The target was an ATP-dependent metallopeptidase of the FtsH/Yme1/Tma family from Marinobacter.

Target sequence: MTAPNEPGDRKPSDSPKPAIPNQYSFLWLSAAIFLMVLWLQDSGQPKLQVLAYSEFKTAVINGQVAAVTLKDERITGQFSDADAGFQTIRPPMEDPVLLNLLEEADVTISATPSGLPGGKS

Starting minibinder sequence: SPSPEEKAKLIEILMEQLEEQKKKNDAILDATASLFGAIIDEIDPDDDDAISFVKGQYSFLVVKFNKDLNKYYQKIIDLQ

Folding the sequences together gives this model.
Amino acid sequence: MTAPNEPGDRKPSDSPKPAIPNQYSFLWLSAAIFLMVLWLQDSGQPKLQVLAYSEFKTAVINGQVAAVTLKDERITGQFSDADAGFQTIRPPMEDPVLLNLLEEADVTISATPSGLPGGKS
Amino acid sequence: SPSPEEKAKLIEILMEQLEEQKKKNDAILDATASLFGAIIDEIDPDDDDAISFVKGQYSFLVVKFNKDLNKYYQKIIDLQ
């Protein structure tokens, strides 16, 4: 009695392939993030402009200011011809002609209400 | 020319803007470092060129963000 010749040396299916990340995809991802950060930083960064009060008034007279917000100690605003903001100080003394200059230059004027909690709700 | 009192107040405003911009920059760079760190963890550790590419991108952002901050320091110097 001879044992039958068995073809049982056949192996099961090949071992599973590892799921290796595509390194080109990761490098493209890092490049996309890099460019997005650069673009958002350059696009969304306001131009820094801090003006002396006299420079602010000159800019208003020259028609360079589109809008201002009047605060207790500061004036903030936007230039007409740029997507840039500015800040200046309010002088310790009232300047009686300031509102006239702003109105003559067609500047949009806003004011932050001083210190009134529980205002309009 | 501005008075010494006006210069001091303008410098104070610039320092506040600088500090606010530093906080924004730190938040962005922290988030980017976390994302790039996760990307580097998926790269073959023997692929020095790929790892250096991602690290170089981060280093460029750090240098650029610091250069952008120098505009505030220059304006402060110009007021003095």
């Amino acid at each position: 009695m001879t044992a039958p010749n068995e073809p049982g040396d056949r192996k099961p299916s090949d071992s599973p392939k590892p799921a290796i990340p595509n390194q080109y995809s990761f490098l493209w991802l890092s490049a996309a993030i890099f460019l997005m950060v650069l673009w958002l930083q350059d696009s969304g960064q306001p131009k820094l402009q801090v003006l002396a009060y006299s420079e602010f008034k000159t800019a208003v007279i020259n028609g360079q200011v589109a809008a201002v917000t009047l605060k207790d100690e500061r004036i903030t605003g936007q230039f007409s011809d740029a997507d840039a903001g500015f800040q200046t100080i309010r002088p310790p003394m009232e300047d009686p002609v300031l509102l006239n200059l702003l109105e003559e230059a067609d500047v949009t004027i806003s004011a932050t209400p001083s210190g009134l909690p529980g205002g309009k709700s | 020319s501005p008075s010494p009192e006006e210069k001091a107040k303008l410098i104070e405003i610039l320092m506040e803007q600088l500090e606010e911009q530093k906080k924004k920059n730190d938040a962005i760079l922290d988030a980017t470092a976390s994302l790039f760190g996760a990307i580097i963890d998926e790269i073959d550790p023997d692929d020095d060129d790929a790892i250096s590419f991602v690290k170089g991108q981060y280093s460029f952002l750090v240098v650029k963000f610091n250069k952008d901050l120098n505009k505030y320091y220059q304006k402060i110097i110009d007021l003095q």

All structures and effects on binding were predicted by computer, and none was measured.

## Design 1

With tyrosine in place of binder Val54 and valine in place of Tyr72, the modelled complex seemed far more loosely bound than its parent, the starting design. Val54 had rested against target Ser30, while Tyr72 only grazed target Leu48. The variant could not be placed reliably, so crowding by the larger ring at 54 was only a possible cause. Neither mutation was kept.

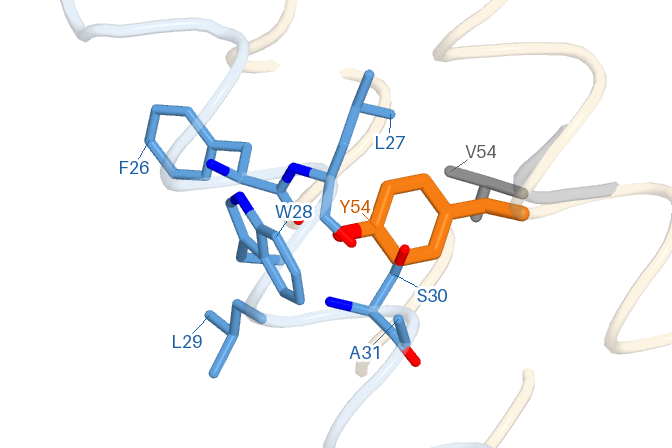
Tyrosine in place of binder Val54, overlaid on the parent's pose near target Leu27 and Ser30, with the old side chain gray, the new one orange and target residues blue. The close-ups each come from a single predicted structure, whose polar contacts are dashed; some don't hold up in repeat predictions, and the text doesn't count them.

## Design 2

This variant had valine in place of binder Leu10 and methionine in place of Ile39, and its predicted binding was on par with the parent's. Val10 still met target Val50 and Ala52, and Met39 still met target Phe26, Leu29 and Ser30, suggesting that both patches accepted other hydrophobic shapes. Some contacts shifted elsewhere, and the parent stayed.

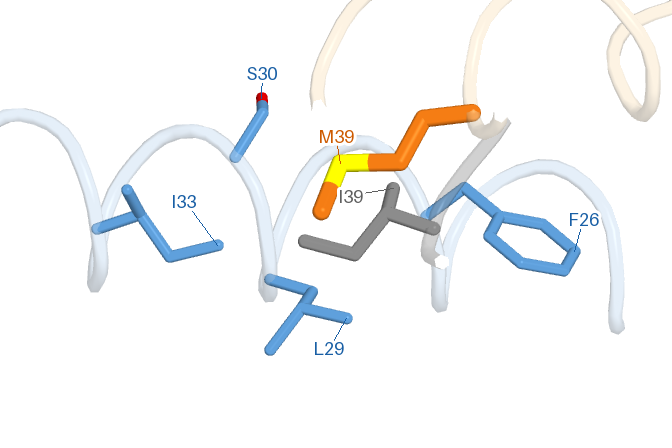
Methionine in place of binder Ile39, beside target Phe26, Leu29, Ser30 and Ile33.

## Design 3

With methionine in place of binder Leu10 and tyrosine in place of Leu14, predicted affinity stayed about where it was. The flexible methionine reached target Leu51 and Ile89 as well as Val50 and Ala52, while Tyr14 lay on target Val50 as leucine had. The wider contact brought no clear benefit, and the pair was not adopted.

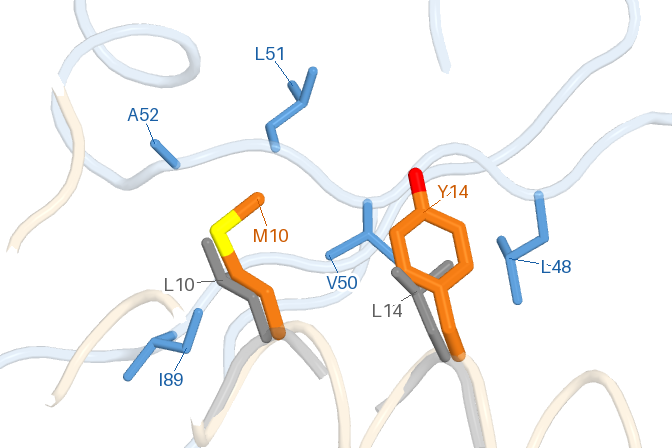
Methionine and tyrosine in place of binder Leu10 and Leu14, near target Val50, Leu51, Ala52 and Ile89.

## Design 4

The computed effect of methionine in place of binder Leu10 and leucine in place of Ile13 was to leave binding much as it was. Met10 again picked up target Leu51. Leu13 kept isoleucine's contacts with target Arg74 and Gln87 and added the nonpolar Val50 and Ile89. Despite this extra packing, the parent remained.

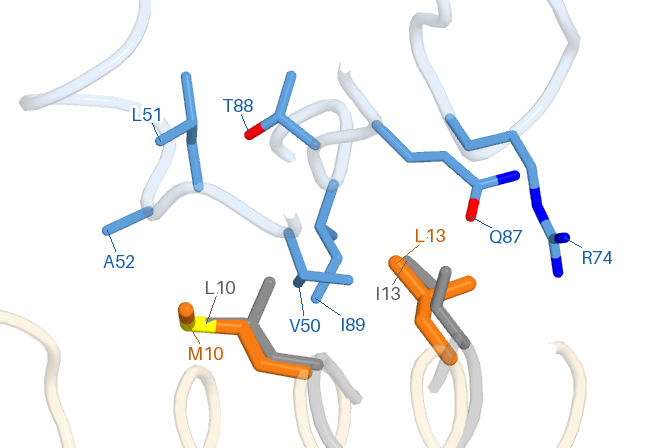
Methionine and leucine in place of binder Leu10 and Ile13, near target Val50, Leu51, Arg74, Gln87 and Ile89.

## Design 5

Swapping in alanine in place of binder Leu10 and tryptophan in place of Phe65 gave a weaker predicted binder. The short alanine lost target Val50 and Ala52 and only brushed Ile89. Phe65 had sat against target Val37 and Gln41, whereas the bulkier tryptophan hardly met Gln41. Either loss of packing could have been responsible, and both mutations were dropped.

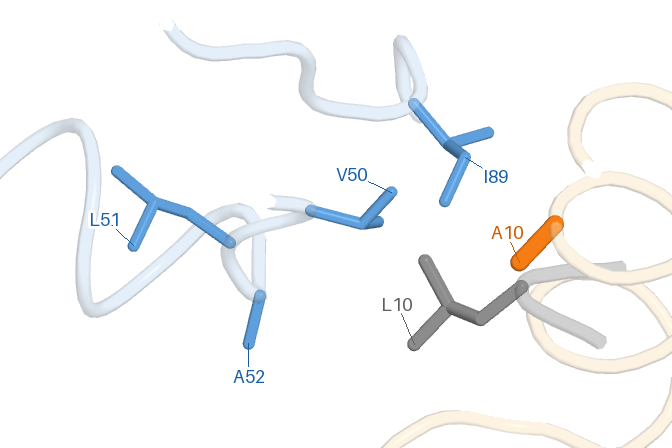
Alanine in place of binder Leu10, near target Val50, Leu51, Ala52 and Ile89.

## Design 6

Computed for valine in place of binder Glu16 and aspartate in place of Leu61: far weaker binding. Glu16 had formed a salt bridge with target Arg74, and Leu61 had nestled among target Phe34, Val37 and Leu38. A carboxylate in that greasy patch would probably be costly, but no dependable arrangement emerged and the mutations were not separated. The parent was retained.

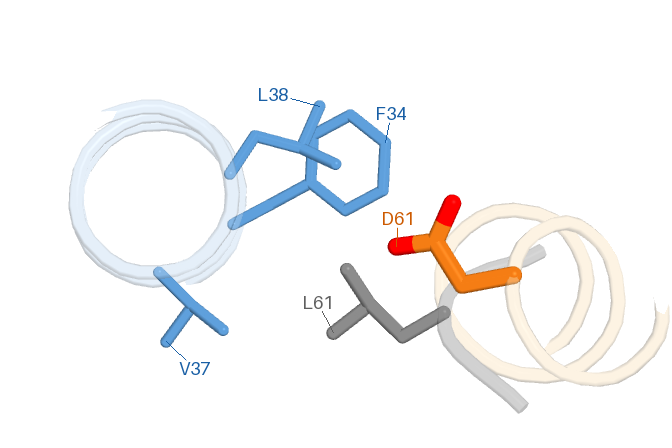
Aspartate in place of binder Leu61, overlaid on the parent's pose near target Phe34, Val37 and Leu38.

## Design 7

With arginine in place of binder Glu42 and tyrosine in place of Phe53, the modelled complex seemed about as tightly bound as before. Position 42 leaned on target Phe26 with either charge, suggesting that charge mattered little there. Tyr53 preserved the ring's contact with target Leu27. Neither mutation was carried forward.

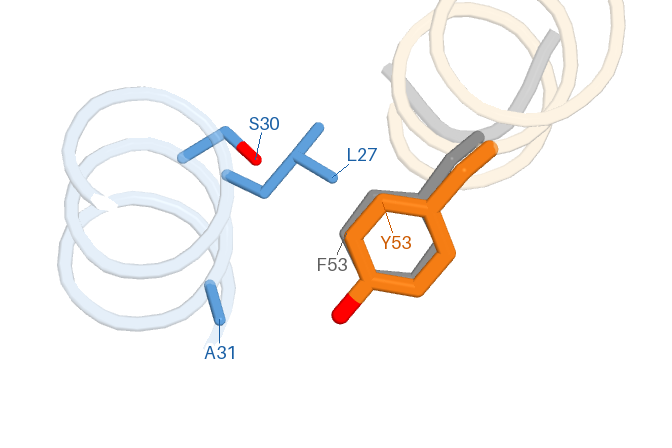
Tyrosine in place of binder Phe53, beside target Leu27, Ser30 and Ala31.

## Design 8

Here the binder had leucine in place of Ile13 and glutamine in place of Phe36, and its predicted binding was weaker than the parent's. Leu13 added target Val50 to the existing Arg74 and Gln87 contacts. Phe36 had covered target Ser30, Ile33 and Phe34, but the polar glutamine found no lasting partner. Since design 4 had tolerated Leu13, the missing ring was the likelier cause. The variant was set aside.

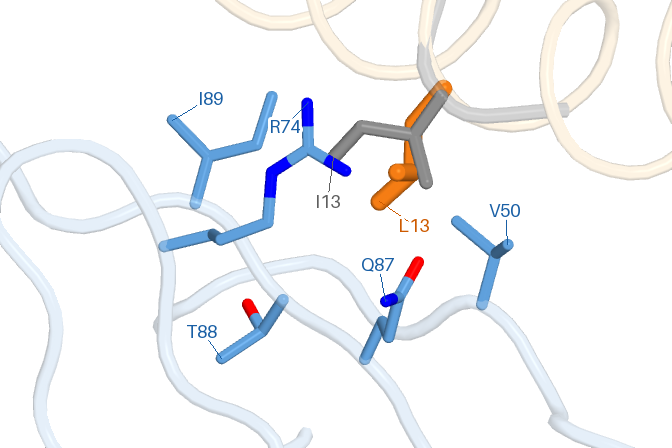
Leucine in place of binder Ile13, near target Val50, Arg74 and Gln87.

## Design 9

With methionine in place of both Leu10 and Ile43, alanine in place of Glu42 and isoleucine in place of Val54, the binder's predicted affinity held roughly level. Met10 added target Leu51, and Ala42 kept target Phe26. Met43 settled against target Gln23 and Phe26, where isoleucine had only skimmed Gln23 and Leu27, and Ile54 reached target Leu27 besides Ser30. The added contacts did not translate into a gain, and the parent stood.

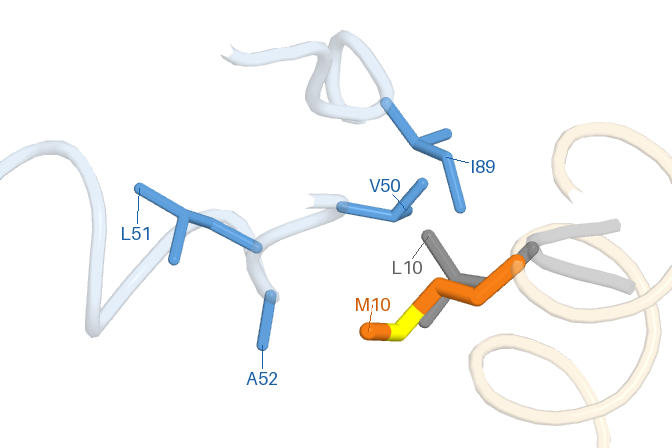
Methionine in place of binder Leu10, near target Val50, Leu51, Ala52 and Ile89.

## Design 10

What asparagine in place of binder Lys9, methionine in place of Leu10, leucine in place of Ile13 and tyrosine in place of Leu14 did to predicted binding was strengthen it greatly. Asn9 and Tyr14 kept their predecessors' contacts with target Ile89 and Val50, respectively. Met10 added target Leu51, while Leu13 left target Arg74 to lie across the strand residues Val50, Gln87, Thr88 and Ile89.

Nearby, binder Glu6 gained hydrogen bonds to the backbone and side chain of target Ser54, and binder Glu12 formed a salt bridge with target Arg74. The mutations at 10, 13 and 14 had been neutral as pairs in designs 3 and 4, so Asn9 or the full combination may have seated the helix better. This design became the parent.

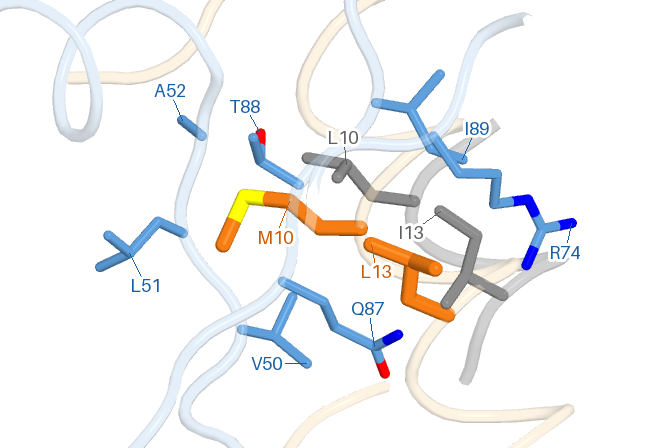
Methionine and leucine in place of binder Leu10 and Ile13, near target Val50, Leu51, Ala52, Gln87, Thr88 and Ile89.

## Design 11

Given lysine in place of Asn9, leucine in place of Tyr14, alanine in place of Glu20 and glutamate in place of Ser34, the binder ended up far weaker in the prediction. Positions 9 and 14 still touched target Ile89 and Val50, and positions 20 and 34 had no stable partner before or after. However, the new bonds to target Ser54 and Arg74 disappeared, pointing tentatively to the two reversions. The parent stayed.

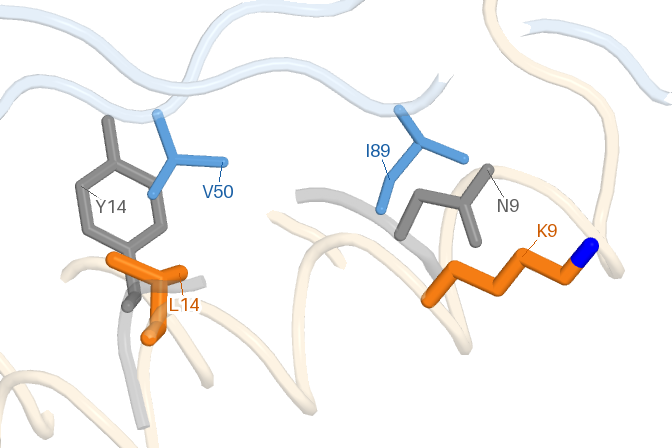
Lysine and leucine in place of binder Asn9 and Tyr14, beside target Val50 and Ile89.

## Design 12

Computed for tryptophan in place of binder Glu6, leucine in place of Met10 and valine in place of both Leu61 and Tyr72: much weaker binding. Trp6 lay against target Ile89, Pro91 and Pro92, giving up glutamate's hydrogen bonds to target Tyr53 and Ser54. Leu10 lost target Ala52 and scarcely reached Val50 and Leu51, Val61 lost target Leu38, and position 72 remained without a steady partner. Any of these losses could have contributed, and nothing was kept.

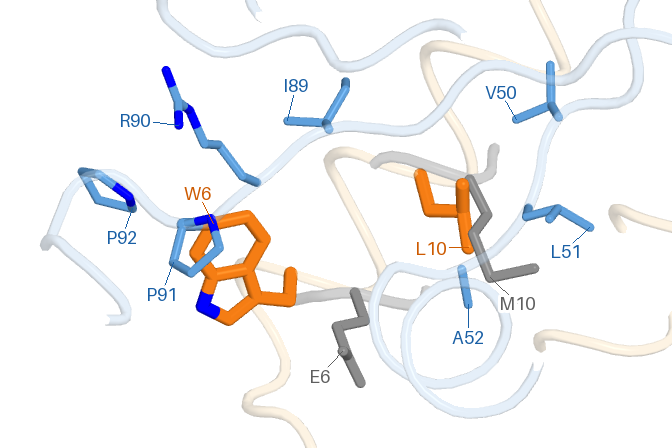
Tryptophan and leucine in place of binder Glu6 and Met10, near target Val50, Ala52, Ile89, Pro91 and Pro92.

## Design 13

With isoleucine in place of binder Leu13 and tyrosine in place of Phe53, the modelled complex seemed much more loosely bound. Ile13 still met target Val50, Gln87, Thr88 and Ile89, and Tyr53 still met target Leu27. Binder Gln17 lost a hydrogen bond to target Gln87, but the contacts hardly explained so large a drop. Design 7 had tolerated Tyr53, which cast suspicion on isoleucine's branching close to the helix backbone. The parent was unchanged.

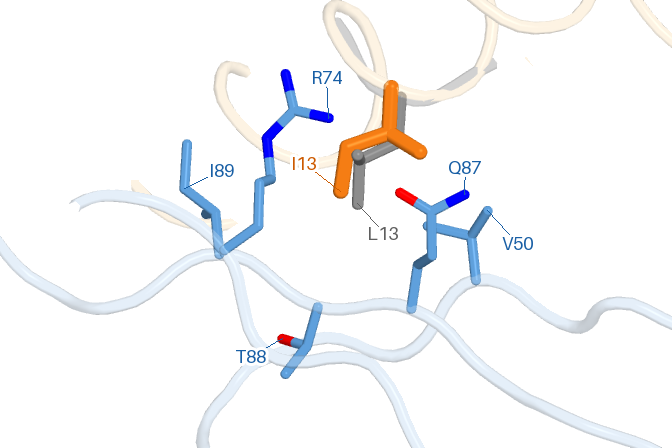
Isoleucine in place of binder Leu13, near target Val50, Gln87, Thr88 and Ile89.

## Design 14

This variant carried lysine in place of binder Asn9 and alanine in place of Glu42, and its computed binding was weaker than the parent's. The two positions kept their respective contacts with target Ile89 and Phe26. As in design 11, however, binder Glu6 lost target Ser54 and binder Glu12 lost target Arg74. Both variants had restored Lys9, suggesting that asparagine supported those bonds indirectly. The variant was not adopted.

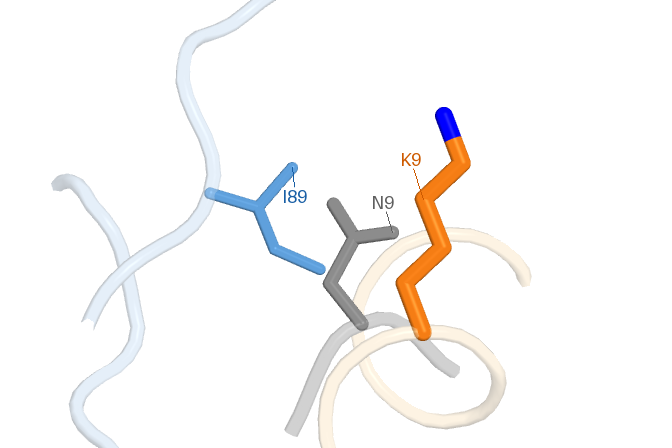
Lysine in place of binder Asn9, beside target Ile89.

## Design 15

With leucine in place of binder Ile28 and alanine in place of Glu42, predicted affinity rose. Ile28 had only grazed target Val37, whereas Leu28 fitted against target Leu40 and Gln41. Binder Lys24 gained hydrogen bonds to the backbone of those same residues, and binder Glu20 formed a salt bridge with target Lys47. Ala42 stayed on target Phe26 and had accompanied no gain in designs 9 and 14, so leucine's shape was the likelier contributor, though it was never tried alone. Both mutations were carried forward.

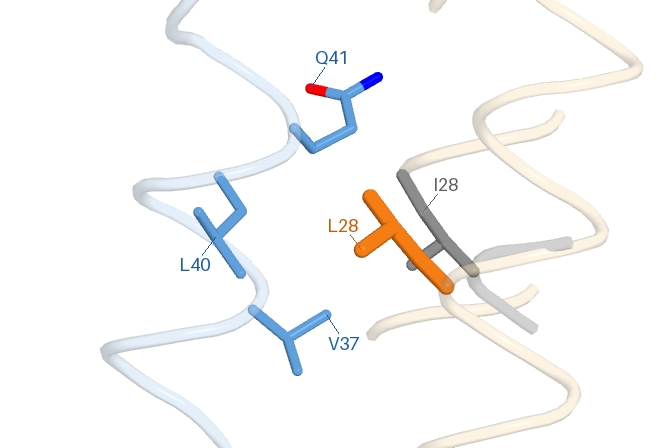
Leucine in place of binder Ile28, near target Val37, Leu40 and Gln41.

## Design 16

The predicted effect of tryptophan in place of both binder Glu6 and Phe36, glutamate in place of Tyr14 and phenylalanine in place of Asp47 was to weaken binding severely. In the parent, Glu6 bonded to target Tyr53 and Ser54, Tyr14 covered target Val50, Phe36 lay on target Ser30, Ile33 and Phe34, and Asp47 brushed target Gln23. Lost hydrogen bonds, a charge beside a nonpolar residue and crowding were all plausible causes, but there was no trustworthy structure to check. The mutations were discarded.

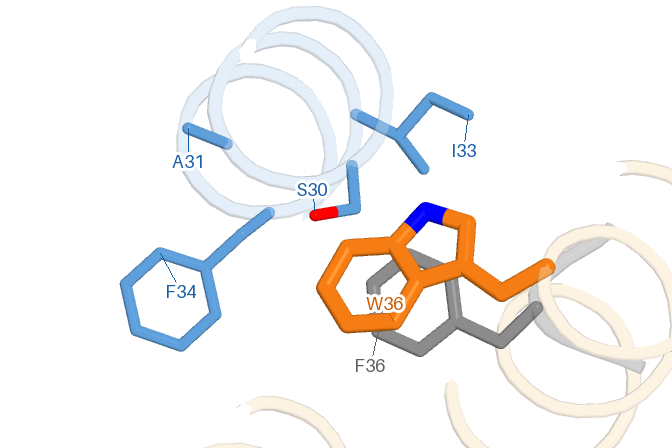
Tryptophan in place of binder Phe36, overlaid on the parent's pose near target Ser30, Ile33 and Phe34.

## Final design and target preferences

Design 15 was the best overall, with far stronger predicted binding than the start. It carried Asn9, Met10, Leu13, Tyr14, Leu28 and Ala42.

Final sequence: SPSPEEKANMIELYMEQLEEQKKKNDALLDATASLFGAIIDAIDPDDDDAISFVKGQYSFLVVKFNKDLNKYYQKIIDLQ

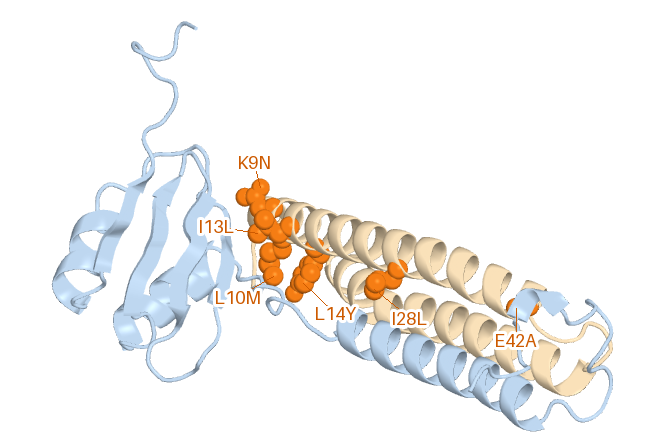
The whole final complex, with the target pale blue, the binder pale orange and side chains that differ from the start as orange spheres.

Against the target's Val50 loop and Ile89 strand, the predictions favored binder Asn9, Met10, Leu13 and Tyr14 as a set: a small polar residue followed by sizeable hydrophobic and aromatic ones. Acidic binder residues flanked this packing, with Glu6 bonding to target Tyr53 and Ser54, Glu12 and Glu16 pairing with target Arg74, and Glu20 with target Lys47.

Along the target helix from Phe26 to Gln41, they favored a largely nonpolar binder face, with leucines at 28 and 61 and phenylalanines at 36 and 65. Binder positions 39, 42 and 43 appeared more permissive.

Binder mutations to avoid, all inferred from combined changes, included tryptophan at 6 or 65, alanine at 10, glutamine at 36, tyrosine at 54 and aspartate at 61, as well as a return to Lys9 or Ile13 once the set was in place. Extra packing alone did little, and predicted binding improved when it came with new hydrogen bonds and salt bridges nearby.